Mutations in an antibody Fv modelled against an HK97 gp10 family phage protein

The target, an HK97 gp10 family phage protein from the Bacillus cereus group (possibly a single domain), had this sequence: MASFKFNGNAVGKAIERASKEALEDVLNDLVKASSGAAPHDEGTLEKSWSKEISKDGEGFVGTVSYAVRGENGYNYAIKMHEQQYNLGEKSLAKGGGTGMSGANYQVGSHFLTRPLHGEEAAYQKYVAKQVAKVIE

The starting Fv, numbered sequentially along its heavy (H:) and light (L:) chains to distinguish its residues from the target's unprefixed ones, was: VH: QVQLVQSGGGVVQPGRSLKLSCLASGYDVDAGPLNWVKQRPGRGLEWIGRIRFSTGRTHYNQDFKDRFTISRDKSKNTLYLQMNSLRPEDTAVYYCARSGMFQIEDWGQGTLVTVSS VL: DIQMTQSPSTLSASVGDRVTITCKASENINEDLSWYQQKPGKAPKLLIYGIAELHTGVPSRFSGSGSGTDFTLTISSLQPDDFATYYCGQDKRAIWTFGQGTKVEVK

The two are predicted to dock like this:
Amino acid sequence: MASFKFNGNAVGKAIERASKEALEDVLNDLVKASSGAAPHDEGTLEKSWSKEISKDGEGFVGTVSYAVRGENGYNYAIKMHEQQYNLGEKSLAKGGGTGMSGANYQVGSHFLTRPLHGEEAAYQKYVAKQVAKVIE
Amino acid sequence: QVQLVQSGGGVVQPGRSLKLSCLASGYDVDAGPLNWVKQRPGRGLEWIGRIRFSTGRTHYNQDFKDRFTISRDKSKNTLYLQMNSLRPEDTAVYYCARSGMFQIEDWGQGTLVTVSS
Amino acid sequence: DIQMTQSPSTLSASVGDRVTITCKASENINEDLSWYQQKPGKAPKLLIYGIAELHTGVPSRFSGSGSGTDFTLTISSLQPDDFATYYCGQDKRAIWTFGQGTKVEVK
């Protein structure tokens, strides 16, 4: 499981709702970018994503995870994420994943953390803007 | 390939009701809100409202909130517009459209509603 | 509600012309401005979002500029495919409003 954390203070029902919805939008974009950057293995890895939003104090945390379990329940997605290896023809043909900033993330290792780090500033701006829309 | 396929239009008399449908496919329908937009003949675009598929939560243009209701059926990936107490000025093409993160991005083909006096 | 006013309402132009369409908002809308193209009998098509960001597949002859309340769509060299009606739209307060449209037609 690899994940990222967005910290924000949500006070009041309207702000809490806007924060959760904006975070959902960010997580959907991260899944799109990271699944596009994931190596192709009959689609198993790139389809193994899950999303979760949970409370962390007065703020919220969005989490994206990939999990490909073997016979012993071991999560092979961690190994696929962290190790460099030669890409097959289908992986090379994917063209990568594109984030909300317009940046393209090549197919390869660190397919979740590269888009997360590359898009983080844009994601923070997006969430702040969506919350501001309900305060005004 | 996002596809928004619309149905349910037609000719109706004033005072009647009509329900429009929009079938969404080719993407995760939880990935952003779906909108309804009205365009009267020879006129510009008028936003009716939107719904977030994941929660069913709606937001409306105040001009439409009293007579128009947006809903969805997650199991059918279908967006609805319920239009009540129809008037001749409701004669228009109605579009369903998907929001991206910044903008309305993908549009259905439009559904013509004619309210004859 | 934030009102969007476009000018001109109609514009006659020839292929190869530089075309400029303006859009004014009744208050500051930050960067929340988009441009749409619509041909008769067709749904609108996104051209530009965030004032100046070209949507995927939009030709580079289209560009957007402006800030705050005053915005411009420019077509650097008009092509036959560009005769259409153009709309600006905004959603600063999570409610969409659109300009009345600018029709670009053959001179």

All structures and outcomes below were computed predictions, and none was measured in a laboratory.

Step 1, H:D30I + H:R57H + H:F102S + L:D32Y, was predicted to weaken binding greatly relative to the starting design. H:Asp30 had hydrogen-bonded to Asn28 through a backbone contact, H:Phe102 had rested against Met100 and Tyr126, and H:Arg57 and L:Asp32 had formed salt bridges with Glu21 and Lys129. Removing those charges may have mattered, but the variant could not be placed reliably. The starting design remained the baseline.

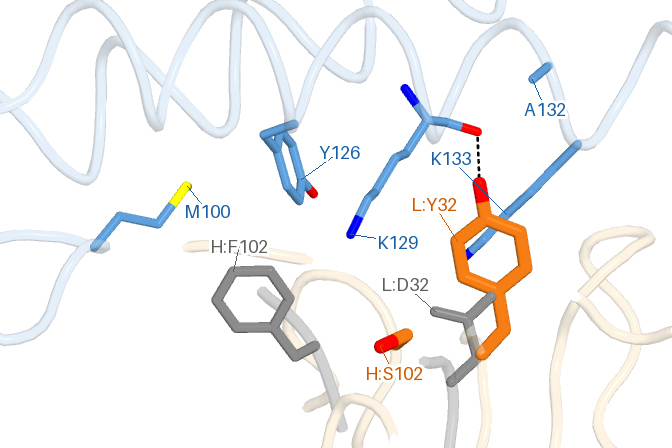
L:D32Y and H:F102S near Met100, Tyr126 and Lys129, with old side chains in gray, new ones in orange and target residues in blue. The close-ups each come from a single predicted structure, whose polar contacts are dashed; the description keeps to bonds found in a majority of the models.

In step 2, H:F102T + L:E53I, the modelled interaction became stronger. The smaller H:Thr102 in CDR-H3 kept the Tyr126 contact but left Met100, while L:Ile53 in CDR-L2 reached Ser101, where glutamate had made no lasting contact. Elsewhere, H:Met101 met Tyr123, L:Glu31 paired with Lys125, and L:Tyr49 hydrogen-bonded to the Met100 backbone. The pair may have let the Fv settle closer, and both mutations entered the baseline.

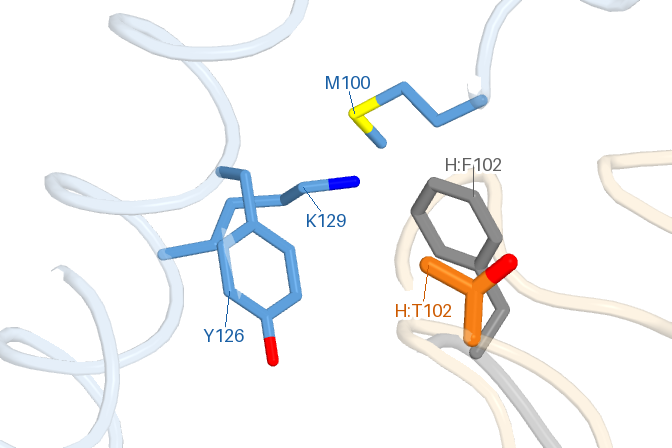
H:F102T beside Met100, Tyr126 and Lys129.

Step 3, H:D28N + L:K92Y, lowered predicted affinity. In CDR-H1, H:Asp28 had lain against Trp49 and paired with Lys51, whereas neutral asparagine only grazed them. L:Tyr92 gained a backbone hydrogen bond with Lys133, which also paired with L:Asp32, but heavy-chain contacts with Glu24, Tyr123 and Tyr126 disappeared. The losses apparently outweighed the gains, and neither mutation was kept.

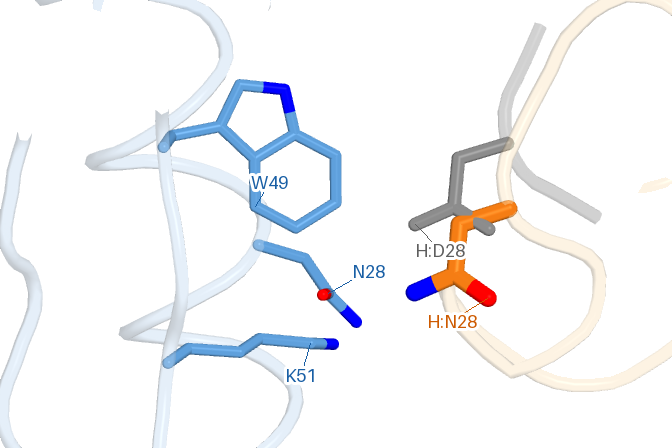
H:D28N beside Asn28, Trp49 and Lys51.

Step 4, H:R57I + L:K92Q, was predicted to be damaging and was discarded. Isoleucine at this CDR-H2 position still touched Arg17 and removed a close approach of positive charges, but it could not pair with Glu21. Since L:92 was marginal to the interface as either lysine or glutamine, the lost salt bridge was the likelier cause.

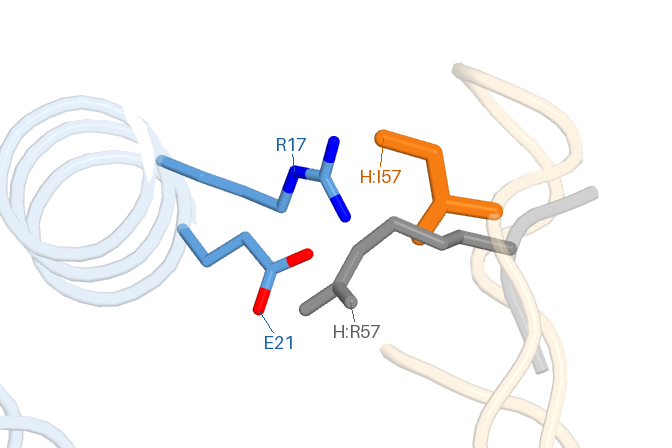
H:R57I beside Arg17 and Glu21.

For step 5, H:A31G + H:R52L + L:I53L + L:D91N, predicted affinity was far lower, and the baseline stood. H:Arg52 had engaged the acidic helix face of Glu21, Glu24 and Asp25, and L:Asp91 had paired with Lys133. Neutral replacements could not sustain these salt bridges, and the contacts of H:Ala31 with Asn28 and L:Ile53 with Ser101 were also at stake. No dependable pose emerged to separate the effects.

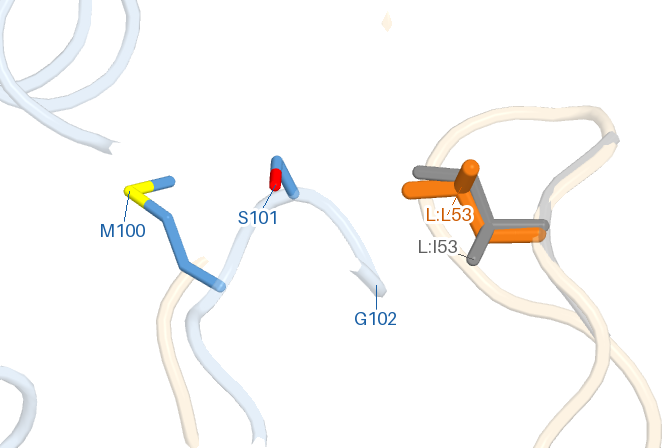
L:I53L near Met100, Ser101 and Gly102, with the variant overlaid on the baseline pose.

Step 6, H:D30N + H:A31S + L:E31D + L:I53S, weakened the modelled interaction and was set aside. Both heavy-chain replacements preserved their contacts with Asn28, and L:Asp31 paired with Lys129 as well as Lys125. However, the small, polar L:Ser53 no longer reached Ser101. The H:Asp28 salt bridge, the H:Thr102 contact and the L:Tyr49 hydrogen bond also vanished, suggesting a broader loosening.

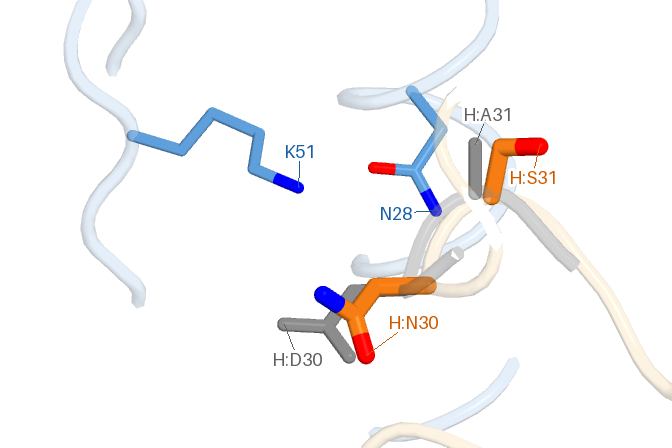
H:D30N and H:A31S beside Asn28 and Lys51.

Step 7, H:D28N + L:I53S, was predicted to weaken binding severely and was dropped. H:Asn28 again gave up the Lys51 salt bridge and the Trp49 contact. As in step 6, serine at L:53 came with the loss of both the Ser101 contact and the L:Tyr49 bond to Met100. Loosening separate parts of the interface together may explain the size of the decline.

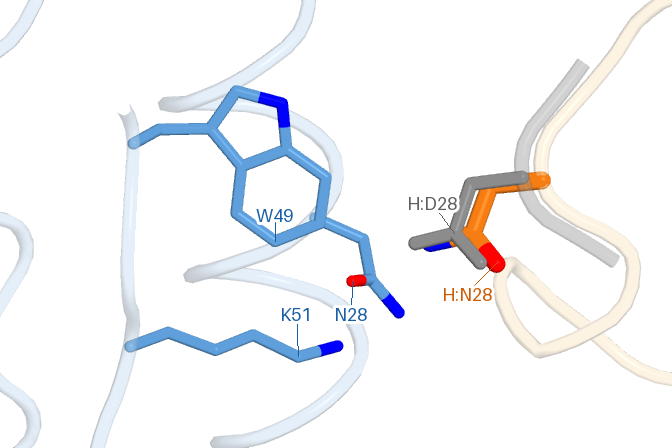
H:D28N near Asn28, Trp49 and Lys51.

With step 8, H:D28W + H:A31I + H:G32K + H:R52W, the modelled interaction became much weaker, leaving the baseline unchanged. Larger side chains replaced H:Ala31 and H:Gly32 next to Asn28, and tryptophans displaced the charged partners of Lys51 and the acidic helix face. Crowding and lost charge pairing were both plausible, but the pose was too uncertain to tell.

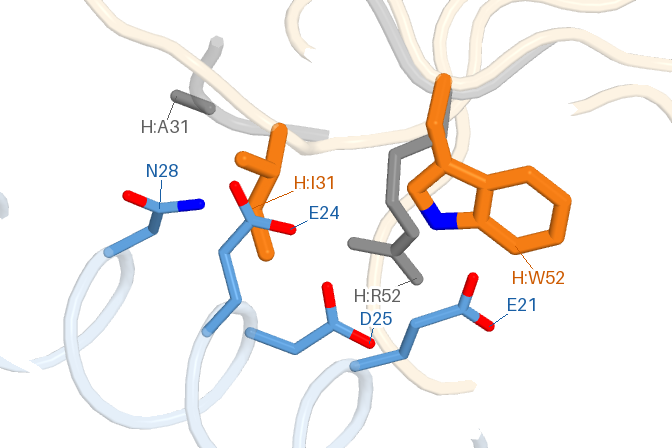
H:R52W and H:A31I near Glu21, Glu24, Asp25 and Asn28, overlaid on the baseline pose.

Step 9, H:R57Y + L:W96K, was predicted to be highly damaging and was not retained. H:Tyr57 lay against Arg17 and Glu21 without arginine's salt bridge. Despite new backbone hydrogen bonds with Arg17 and Tyr126, L:Asp91 lost its salt bridge to Lys133 and H:Met101 left Tyr123. Neither residue at L:96 contacted the target steadily, so any effect there was probably indirect, perhaps through heavy–light chain packing.

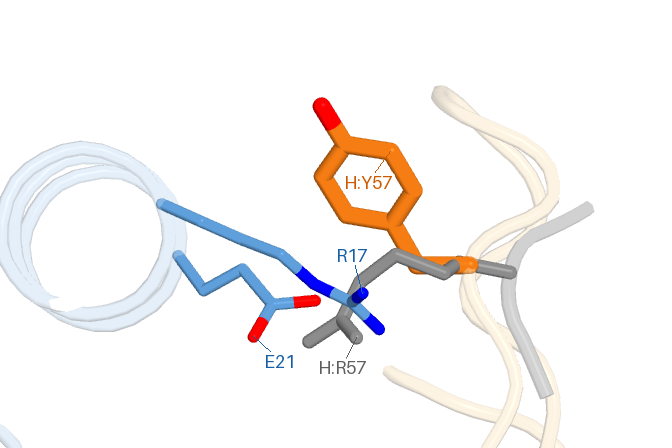
H:R57Y beside Arg17 and Glu21.

Step 10, H:D28N + L:D32E + L:Y49F + L:D91S, sharply reduced predicted affinity and was abandoned. It removed the acidic partners of Lys51 and Lys133, lengthened that of Lys129, and deleted the framework tyrosine hydroxyl, the likely hydrogen-bond partner of the Met100 backbone. With no credible placement, these changes could not be weighed separately.

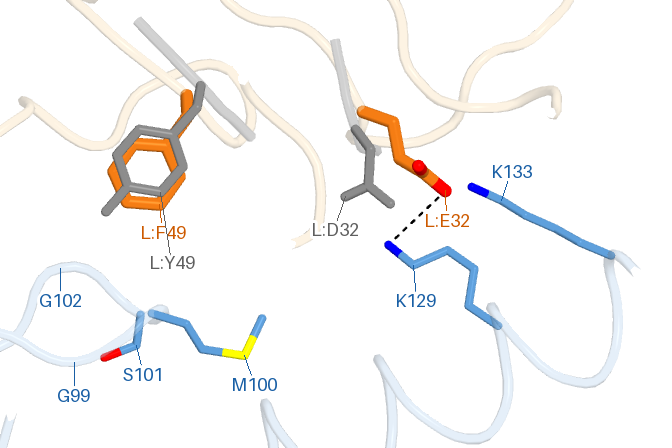
L:Y49F and L:D32E near Met100, Ser101, Lys129 and Lys133.

Step 11, H:D30Y + H:S54W + H:R57Q + L:Y49K, was predicted to weaken binding markedly, and the baseline was retained. The original residues had bonded with Asn28, Glu24, Glu21 and Met100, respectively. Tryptophan may have been too bulky for the place where serine met Glu24, and glutamine lacked the charge to pair with Glu21, although the complex was too poorly defined to confirm either idea.

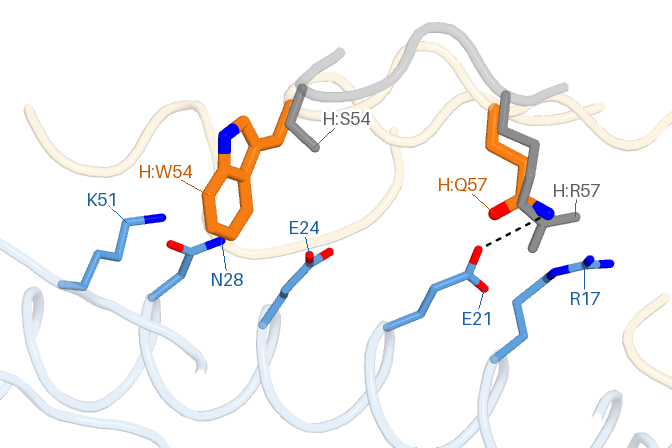
H:R57Q and H:S54W near Arg17, Glu21 and Glu24.

In step 12, H:D28E + H:R52L + H:M101W + L:I53P, predicted affinity fell steeply, and nothing was carried forward. The flexible H:Met101 had nestled among Asp25, Val26, Asp29, Met100, Tyr123 and Tyr126, a space that might not suit a rigid indole. The variant also lacked H:Arg52 and altered the partners of Lys51 and Ser101. Its pose was unresolved, so the cause remained open.

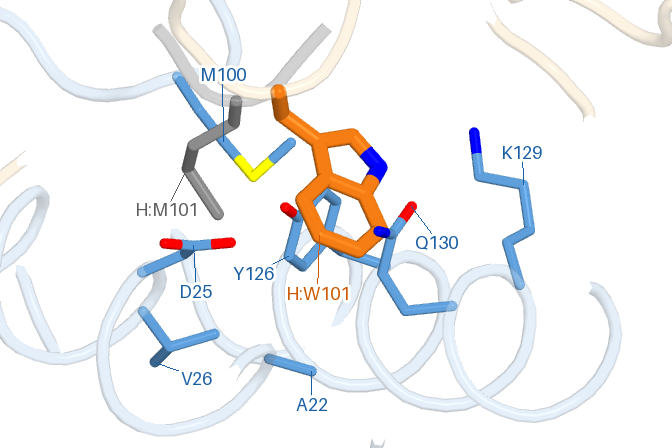
H:M101W near Asp25, Val26, Met100 and Tyr126, overlaid on the baseline pose.

Step 13, H:D28N + H:A31L + H:P33K + H:G100H, was predicted to strengthen binding. Leucine extended the H:31 contact from Asn28 to the hydrophobic Val31 and Trp49. Where proline and glycine had made no stable contact, H:Lys33 paired with Asp25, and H:His100 hydrogen-bonded to Asp29 while lying against Asn28 and Lys32. H:Asn28 kept Trp49 but lost the Lys51 salt bridge, H:Asp30 shifted its backbone bond to Lys51, and H:Met101 left Val26 and Tyr123. Given its earlier showings, H:D28N may simply have been offset by the other mutations. All four joined the baseline.

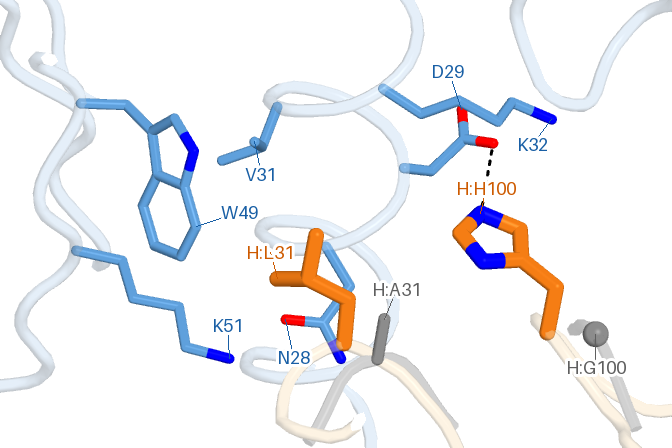
H:A31L and H:G100H among Asn28, Asp29, Val31, Lys32 and Trp49.

Step 14, H:R52A + L:E31G + L:Y49G + L:K92L, made the modelled interaction far weaker and was rejected. Alanine lost all of arginine's contacts with the acidic helix face, and L:Gly31 gave up the Lys125 salt bridge. L:Tyr49 had already disengaged in this baseline. New contacts, including L:Leu92 with Lys133 and L:Asn30 with Lys129, apparently could not replace the charge pairs.

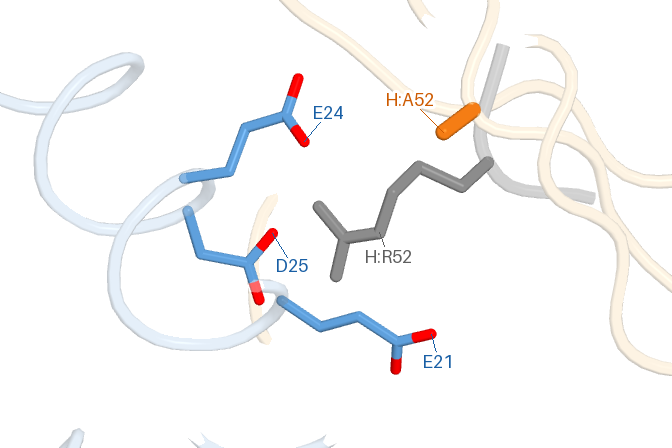
H:R52A beside Glu21, Glu24 and Asp25.

Step 15, H:L31Y + H:M101F + L:E31D + L:D32E, gave a much lower predicted affinity and was not adopted. H:Tyr31 touched only Asn28, forfeiting Val31 and Trp49, and H:Phe101 lost Asp25. Neighbouring CDR-H1 contacts with Trp49 and Lys51 also went. Because the light-chain acids still collectively paired with Lys125, Lys129 and Lys133, poor fit of the aromatic rings seemed the likelier explanation.

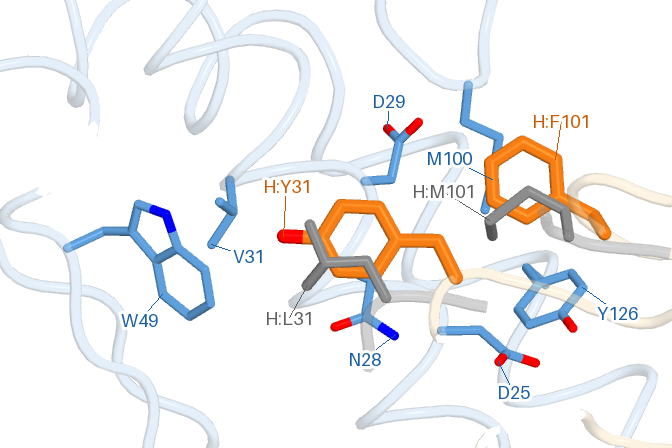
H:M101F and H:L31Y near Asp25, Asn28, Val31, Trp49 and Tyr126.

Step 16, L:N30D + L:K92Y, was predicted to be tolerated, with essentially no change, so the baseline stayed. Previously unengaged, L:30 formed a salt bridge with Lys129. L:Tyr92, replacing a peripheral lysine, leaned on Lys129 and made a backbone hydrogen bond with Lys133. The contacts did not explain why these additions brought no benefit.

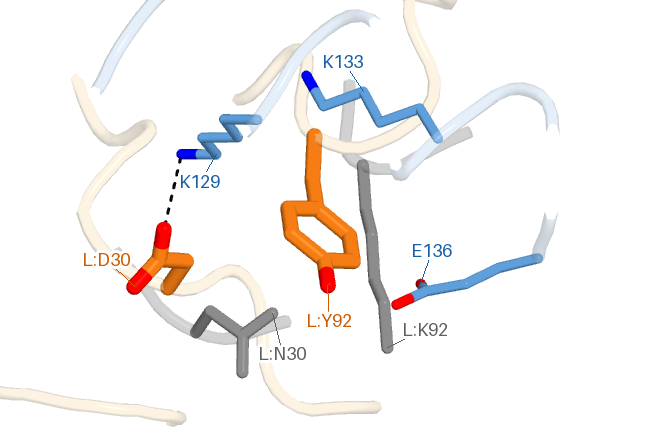
L:K92Y and L:N30D beside Lys129, Lys133 and Glu136.

Step 17, H:R52K + L:Y49R, was predicted to weaken binding and was not kept. L:Arg49 gained hydrogen bonds to the backbone of Gly99 and Met100, but H:Lys52 paired only with Glu24, and the H:Ser54 bond to Glu24 disappeared. Positive charge alone seemed insufficient, probably because arginine's broad guanidinium group could span neighbouring carboxylates that lysine could not.

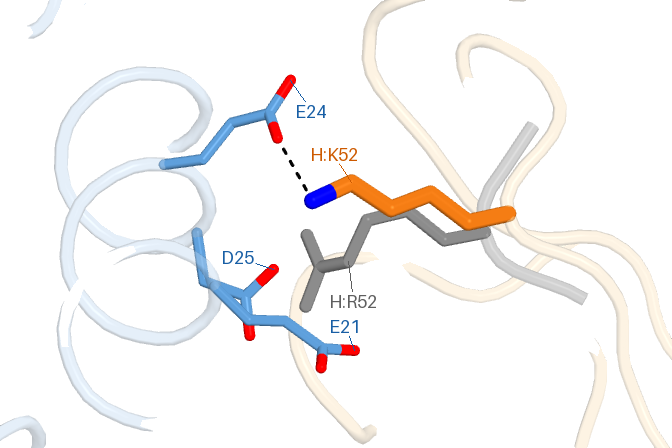
H:R52K beside Glu21, Glu24 and Asp25.

The best design came from step 13 and carried H:D28N + H:A31L + H:P33K + H:G100H + H:F102T + L:E53I. Its predicted affinity was far higher than at the start, with moderate confidence in the modelled interface.

Its sequence was: VH: QVQLVQSGGGVVQPGRSLKLSCLASGYNVDLGKLNWVKQRPGRGLEWIGRIRFSTGRTHYNQDFKDRFTISRDKSKNTLYLQMNSLRPEDTAVYYCARSHMTQIEDWGQGTLVTVSS VL: DIQMTQSPSTLSASVGDRVTITCKASENINEDLSWYQQKPGKAPKLLIYGIAILHTGVPSRFSGSGSGTDFTLTISSLQPDDFATYYCGQDKRAIWTFGQGTKVEVK

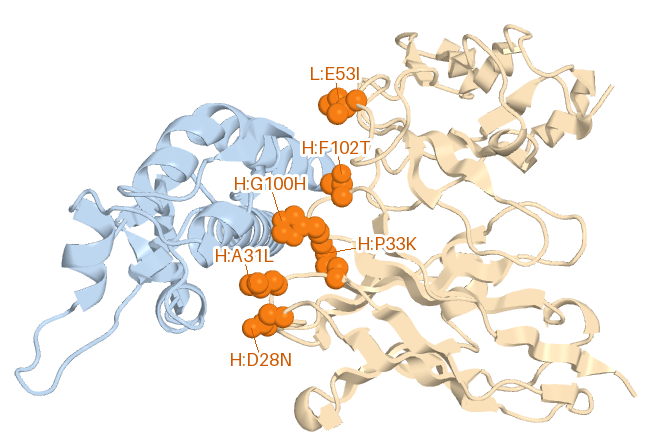
The final complex, with the target in pale blue, the Fv in pale orange and mutated side chains as orange spheres.

Overall, the predictions favored complementary charge on both sides of the site, although no mutation was tested alone. The acidic helix face was best met by H:Arg52 and H:Arg57, supported by H:Lys33 at Asp25 and hydrogen bonds from H:Ser54 to Glu24 and H:His100 to Asp29. Across the site, Lys125, Lys129 and Lys133 were matched by acids at L:31, L:32 and L:91, while a further acid at L:30 gave no evident gain.

The favored packing came from leucine at H:31 against Val31 and Trp49, flexible methionine at H:101 against Met100 and Tyr126, and compact threonine at H:102, introduced together with isoleucine at L:53. The predictions argued against replacing either CDR-H2 arginine, placing aromatic rings at H:31 or H:101, shrinking L:53 to serine, or removing salt bridges without compensating contacts nearby.